# Fitting an antibody to a basic patch on a LuxR family regulator

Arginine and lysine pose a double problem for a binder: their charged tips need polar partners, while their long stems can rest against nonpolar surfaces. Both featured in this largely helical site on a LuxR family transcriptional regulator from Roseobacteraceae. All structures and binding outcomes here were computed, and none was measured.

Target: MPARSIALVIDAATETLGPVLTALEENGMTVLIAVRPWRDGENESELVEEFGLTQREAEVLVWLSRGKTNRDIADILELSARTVNKHLETVFQKMGADDRTSAAVMADRVLQPLSQ

Starting antibody Fv: VH: DVQLQESGPSLVKPSQTLSLTCSVTGDSITSSDWSWIRKFPGNRLEYMGYVLKDGDTIYNPSLKSRISITRDTSKNQYYLDLNSVTTEDTATYYCANDSDFYWGQGTLVTVSA VL: DIVLTQSPATLSVTPGNSVSLSCRASQSVQDLLHWYQQKSHESPRLLIKYADILHSGIPSRFRGRGRGTRFRLSINSVETEDFGMYFCQQFYGLHDTFGGGTKLEIK

Here is the predicted structure of the unmutated complex.
Amino acid sequence: MPARSIALVIDAATETLGPVLTALEENGMTVLIAVRPWRDGENESELVEEFGLTQREAEVLVWLSRGKTNRDIADILELSARTVNKHLETVFQKMGADDRTSAAVMADRVLQPLSQ
Amino acid sequence: DVQLQESGPSLVKPSQTLSLTCSVTGDSITSSDWSWIRKFPGNRLEYMGYVLKDGDTIYNPSLKSRISITRDTSKNQYYLDLNSVTTEDTATYYCANDSDFYWGQGTLVTVSA
Amino acid sequence: DIVLTQSPATLSVTPGNSVSLSCRASQSVQDLLHWYQQKSHESPRLLIKYADILHSGIPSRFRGRGRGTRFRLSINSVETEDFGMYFCQQFYGLHDTFGGGTKLEIK
């Protein structure tokens, strides 16, 4: 836990936030966080564009990146477990991901532009 | 609620195509995933494949060159075709619903000359 | 394919005693595993869904546990109608697989 809070401007669409965060950390400043609301559909849209997914495949990937199990995803999206499995297989192929963990990390980096 | 009934021949000659029908009552076949499973002599179960709610099919890789699963939504039926059978395909064949865990009664198919 | 290894292959028990059957997966299947019973000349009967949820109409003497790669089916106070074959099935992978089964028989 840092000894001081730093407020961050979080904007998933901006590539310049990383350098700002680095500079603020190096100066030990208190950072004020201004969070833009995450719009539903923008998450899926970004994944569709980035990885060439269908809308449904992107929906599955969003929940996977949030740590949901296949059963949870099936319940949330009102799909069968088998349909979730089919979508995940295609998602991994399209992303070039080797496994579930890789896919989740890759998706998270697209959806959460702040560095790890 | 859901009833599944297998029908088809009980005896098939080697090299022919085994064709089975599963008739479904009590639910629409477009509302669930539907599968074919077989039980060999010696109590080994094998999942052959399934047709998903959206119509896509997934097959066991060991059967992929020989198997076809199709459905007819107007008749509320789905089908198994297994090409080029051998005596090793002798088994009890089941159709099954995966959402509600209903199984048909099973039909013994013997492959012999 | 995901391999399910069931042990023991055969389990002999006197009615009234309790037993535990094992199913081990070659990789994690989360909780996407079912347990079935199959008696001679009958279709498989679902006992436990999602590793630990008792299916409707199944006696409470059946209990499932496990997650990931290791699963167990327990039967408290085995009754004569419990003898038969027991199978685990995973549906985590694209291609479902069954375990080789455990035969529960009278001692």

Numbering runs sequentially along each chain, without an antibody numbering scheme. Binder residues are marked heavy-chain or light-chain; unmarked residues belong to the target. Each variant was built on and compared with the incumbent, the best design up to that point.

## 1. Light-chain D31T and L94D

Together, these swaps appeared severely detrimental to predicted binding. Light-chain D31 (CDR-L1) had formed a salt bridge with R71, and light-chain L94 (CDR-L3) had rested against K86 and E89. The variant could not be placed reliably. Removing a charge pair or putting an acid near E89 might each have contributed.

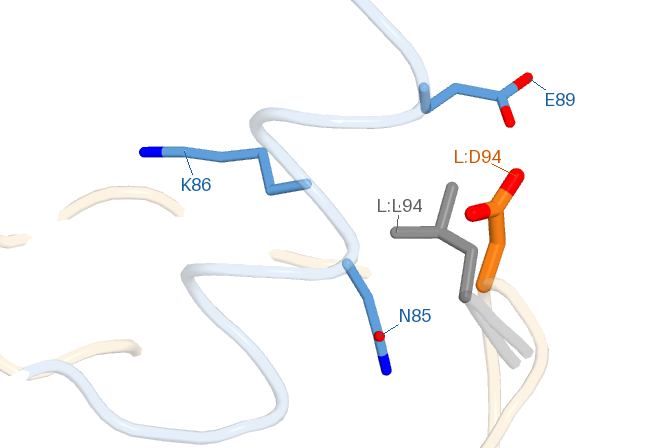
Light-chain L94D, overlaid on the earlier design's pose near N85, K86 and E89, with the old side chain gray, the new one orange and target residues blue. Here and below, any dashes link polar atoms that lie close in one sampled model; the description keeps to bonds found in a majority of the models.

## 2. Heavy-chain Y50P

This CDR-H2 swap was likely an improvement in modelled binding. The tyrosine had lain against R82, which proline only grazed. However, light-chain F91 now reached R82, and heavy-chain T57 gained a backbone hydrogen bond to K86. Removing the bulky ring may have let its neighbours settle closer. The variant became the incumbent.

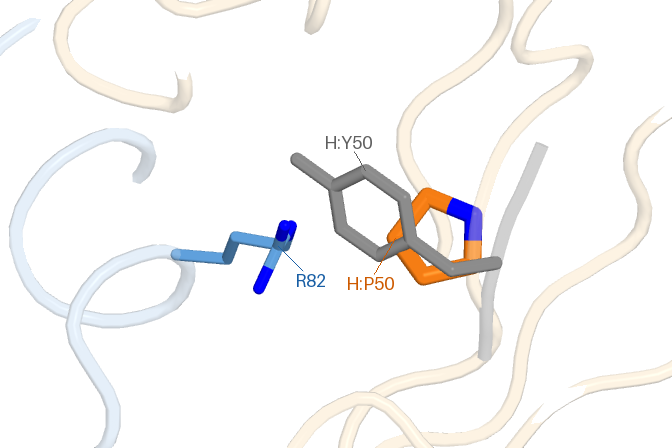
Heavy-chain Y50P beside target R82.

## 3. Heavy-chain T57K and light-chain Y50L

The predicted effect of this pair on binding was a reduction. Heavy-chain position 57 (CDR-H2) lost its backbone hydrogen bond to K86, while the light-chain leucine (CDR-L2) still touched R71. Lysine may have been unwelcome on a basic surface, or leucine a poorer platform for arginine than an aromatic ring.

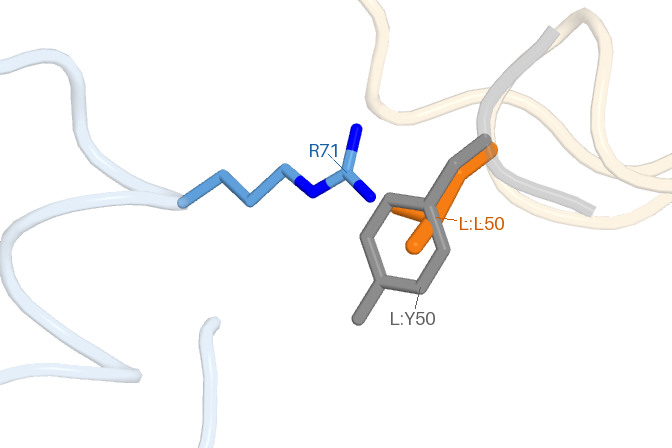
Light-chain Y50L beside target R71.

## 4. Light-chain D31Q

My read on this swap was a probable loss in predicted affinity. Neutral glutamine gave up the salt bridge to R71 and found no lasting partner. Light-chain F91 also left R82, and light-chain G93 lost its backbone hydrogen bond to N85. The charge pair may have helped position the whole light chain.

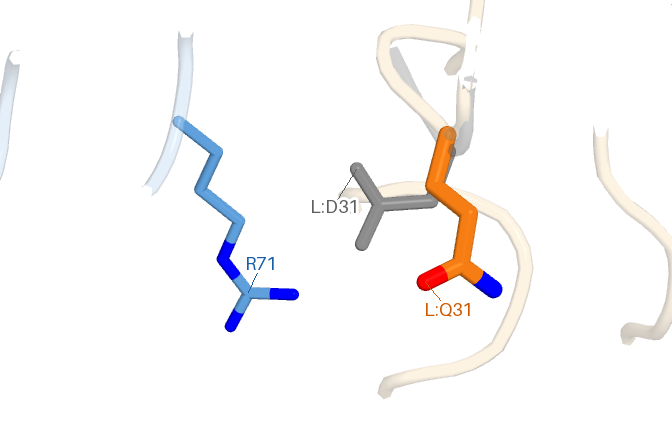
Light-chain D31Q beside target R71.

## 5. Light-chain D31G and G93Y

With these swaps, the modelled complex weakened sharply. No dependable pose emerged. Glycine could not replace the salt bridge to R71, and tyrosine added bulk where the CDR-L3 backbone had bonded to N85. Their separate costs remained unknown.

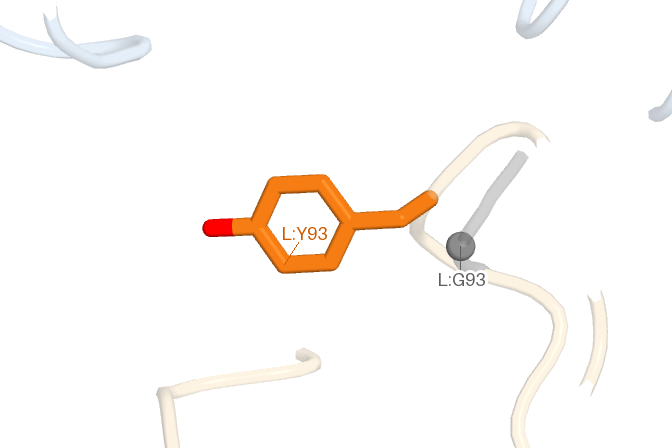
Light-chain G93Y, with no target residue near enough to draw.

## 6. Light-chain F91L

With this CDR-L3 swap, the binder was predicted to hold the target less tightly. Leucine kept the backbone hydrogen bond to N85 but lost the ring's contacts with A81 and R82. Nonpolar character alone seemed insufficient without phenylalanine's reach and flat face.

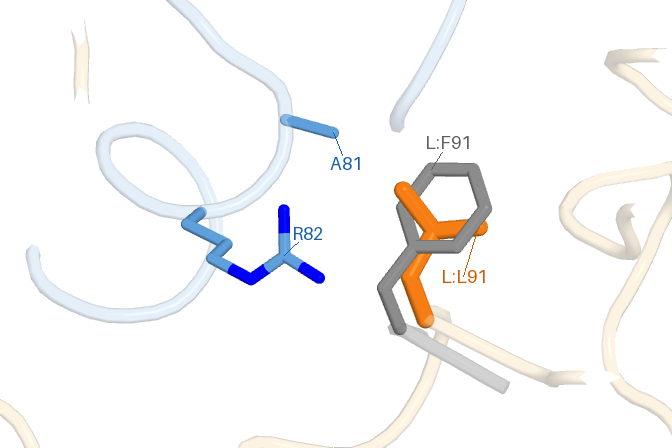
Light-chain F91L near target A81 and R82.

## 7. Heavy-chain I58Y and light-chain L32D

This pair appeared beneficial to predicted binding. In CDR-H2, isoleucine had touched K86; tyrosine instead lay against R82 and hydrogen-bonded to it. Heavy-chain Y47 and P50 also closed against R82, although light-chain F91 withdrew from it. In CDR-L1, leucine's contact with R71 gave way to an aspartate that only skimmed N70 and R71.

A better enclosure for R82, or extra negative charge near R71, could explain the gain. Neither swap was tested alone, and both entered the new incumbent.

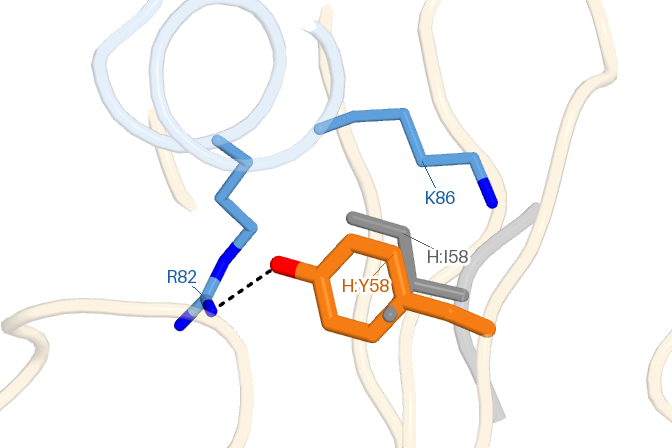
Heavy-chain I58Y near target R82 and K86.

## 8. Heavy-chain D33E

This CDR-H1 swap was likely a setback for modelled binding. Aspartate had hydrogen-bonded to S80 while touching R82. The longer glutamate bonded to S80 and T83 but left R82. With charge unchanged, the shorter acid apparently fitted better.

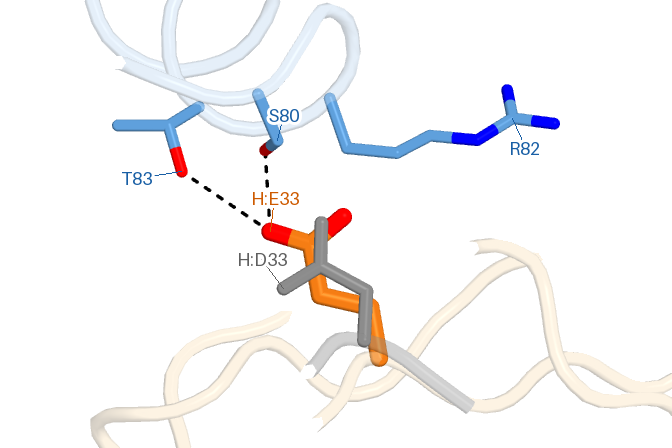
Heavy-chain D33E among target S80, R82 and T83.

## 9. Heavy-chain D33E and D98E

Judged against the incumbent, these swaps reduced predicted binding. Both glutamates preserved the old contacts, including the CDR-H3 salt bridge to R82. Yet heavy-chain P50 slipped off R82, and light-chain G93 and L94 lost N85. Longer acids may have shifted the fit, but heavy-chain D33E had already been unfavorable alone, leaving its partner's role unclear.

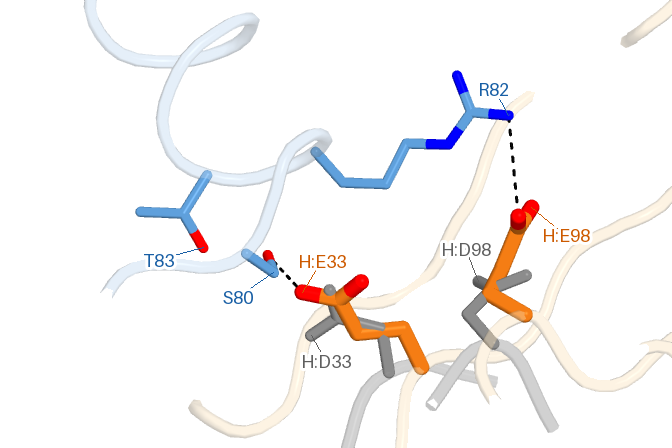
Heavy-chain D33E and D98E near target S80, R82 and T83.

## 10. Light-chain Q30R

This CDR-L1 swap probably brought a large loss in computed affinity. Arginine still touched T69, but bonded to the backbone of G67 instead of N70. Light-chain F91 lost A81, and both it and light-chain G93 lost their backbone bonds to N85. A long cation on this basic surface may have displaced the light chain.

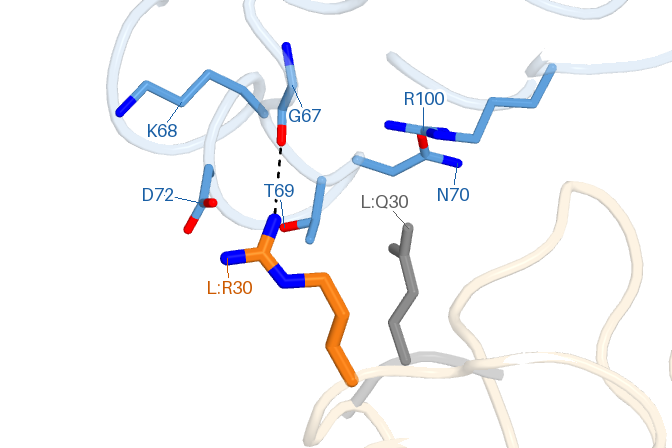
Light-chain Q30R near target G67, T69, N70 and R100.

## 11. Heavy-chain D98S and light-chain G93R

Owing to these swaps, the predicted complex weakened. Serine surrendered the salt bridge to R82, and heavy-chain Y58 lost its hydrogen bond there. The light-chain arginine traded a backbone bond to N85 for a salt bridge with E89 and contact with target F92. Those additions evidently did not cover the losses.

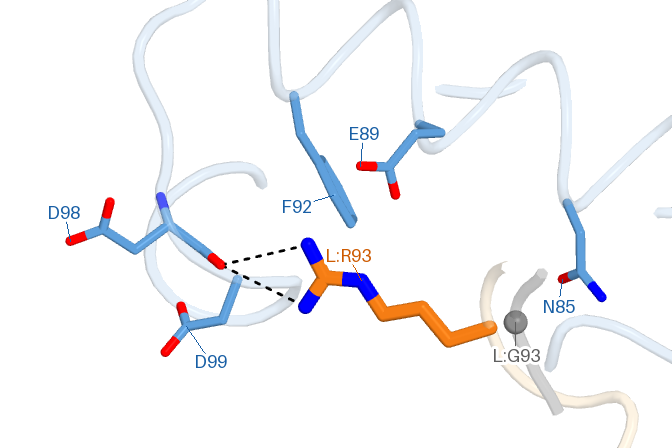
Light-chain G93R near target N85, E89 and F92.

## 12. Light-chain D96S

With this CDR-L3 swap, the binder appeared to bind far less tightly in the model. Serine, short and uncharged, lost the salt bridge to R82. Heavy-chain Y47, a framework residue, and heavy-chain P50 lost R82 too. The aspartate probably both balanced the arginine's charge and held it in position.

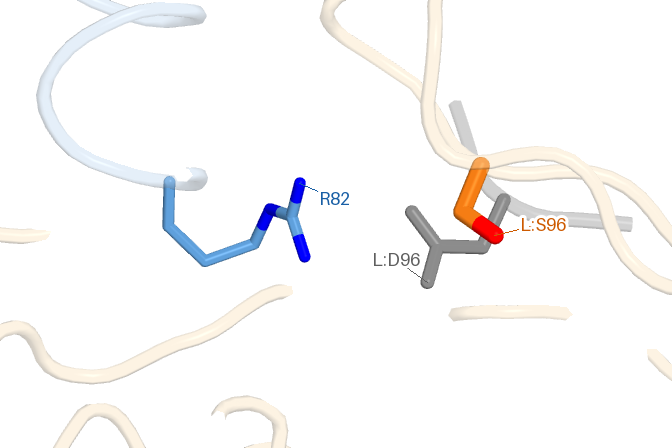
Light-chain D96S beside target R82.

## 13. Heavy-chain D98I and light-chain I53L

These swaps appeared strongly detrimental to predicted binding. The heavy-chain isoleucine offered R82 no countercharge and scarcely reached it, while heavy-chain P50 and Y58 lost contact and a hydrogen bond there, respectively. The CDR-L2 swap removed only a glancing touch on R71. The missing acid was the likelier cause, though it was not isolated.

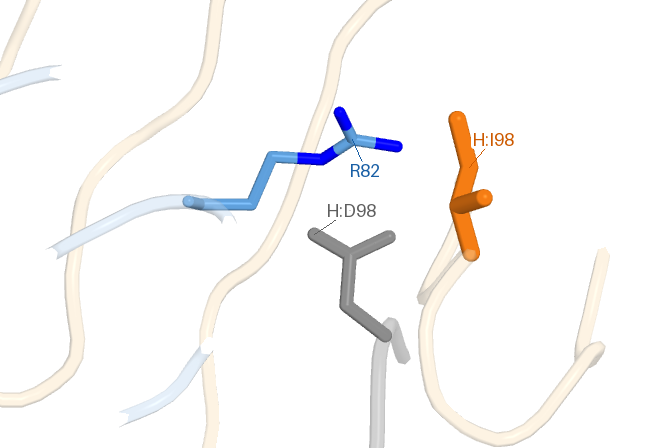
Heavy-chain D98I beside target R82.

## 14. Heavy-chain Y58K

This swap was likely a major setback for modelled binding. Lysine abandoned tyrosine's packing and hydrogen bond with R82 and lay against N85 and K86. Losing the ring and adding positive charge among basic residues could both have hurt.

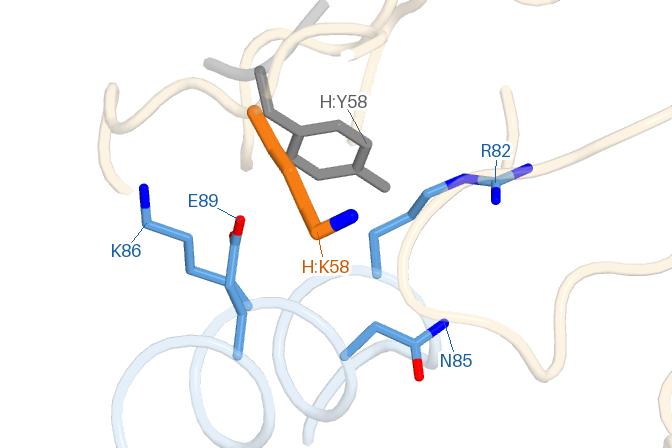
Heavy-chain Y58K near target R82, N85, K86 and E89.

## 15. Heavy-chain S35T

The effect of this swap on predicted binding was roughly neutral, and the incumbent stayed. Both small hydroxyl side chains sat at the fringe of R82. Heavy-chain Y58 lost its R82 contacts without an evident penalty, which the contacts did not explain and which cautioned against crediting that tyrosine too firmly.

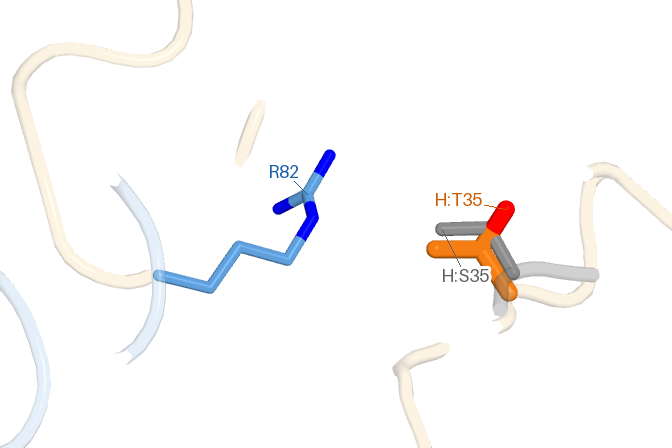
Heavy-chain S35T beside target R82.

## 16. Light-chain L94R

My read here was a probable drop in computed affinity. Leucine had touched N85 and E89; arginine left N85 and formed a salt bridge with E89. An exposed charge pair often earns little after shedding water, so the uncharged leucine may have suited this spot better.

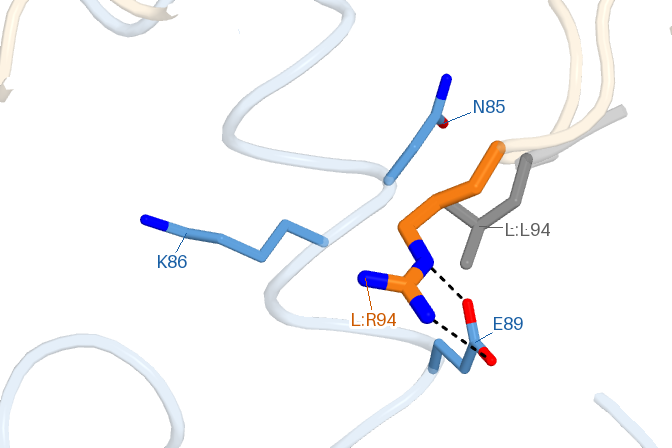
Light-chain L94R near target N85, K86 and E89.

## 17. Light-chain Q30E and F91M

With this pair, the modelled complex weakened. Glutamate stayed against T69 but exchanged the hydrogen bond to N70's backbone for a salt bridge with R100. Methionine kept the backbone bond to N85 but lost A81, as leucine had. The missing ring was a plausible cause, though the glutamate's share was unresolved.

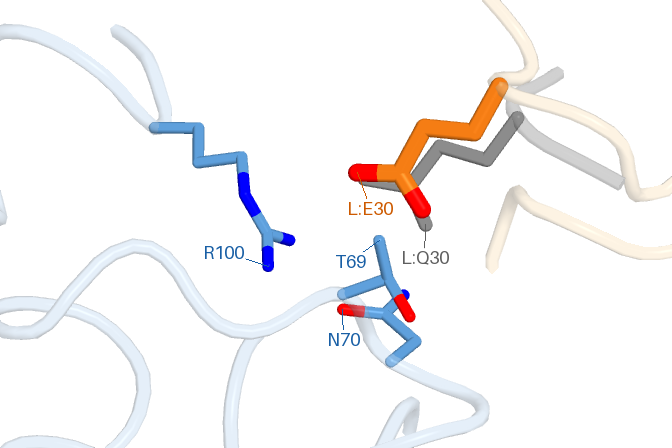
Light-chain Q30E near target T69, N70 and R100.

## What the target wants

The best design was variant 7, carrying heavy-chain Y50P and I58Y and light-chain L32D. It was predicted to bind far better than the start, with moderate confidence in its interface.

Final design: VH: DVQLQESGPSLVKPSQTLSLTCSVTGDSITSSDWSWIRKFPGNRLEYMGPVLKDGDTYYNPSLKSRISITRDTSKNQYYLDLNSVTTEDTATYYCANDSDFYWGQGTLVTVSA VL: DIVLTQSPATLSVTPGNSVSLSCRASQSVQDDLHWYQQKSHESPRLLIKYADILHSGIPSRFRGRGRGTRFRLSINSVETEDFGMYFCQQFYGLHDTFGGGTKLEIK

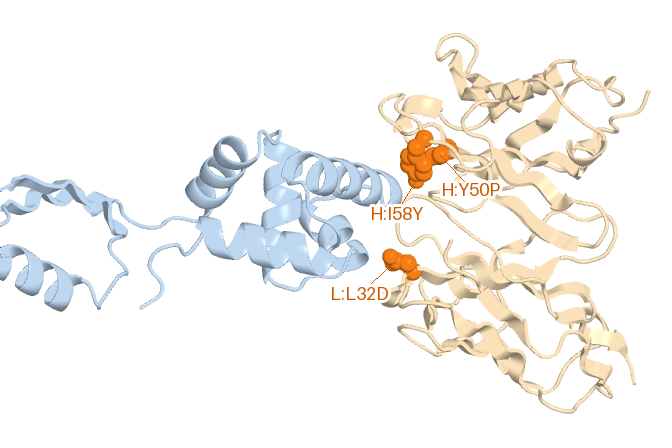
The final complex, with the target pale blue, the binder pale orange and side chains that differ from the start as orange spheres.

The predictions favored enclosing R82 with acids, light-chain D96 and probably heavy-chain D98, alongside heavy-chain Y47, P50, L52 and Y58. Heavy-chain position 33 preferred a short acid bonding to S80. Around R71, they favored keeping the charge of light-chain D31, with light-chain Y50 alongside.

Elsewhere, the favored light-chain arrangement had Q30 bonding to N70's backbone, the F91 ring against A81, the F91 and G93 backbones bonding to N85, and uncharged L94 against N85 and E89.

The predictions argued against removing the acids paired with R71 and R82, restoring tyrosine at heavy-chain position 50, or adding lysine or arginine at the interface. New salt bridges to E89 or R100 brought no net gain in variants that gave up existing contacts.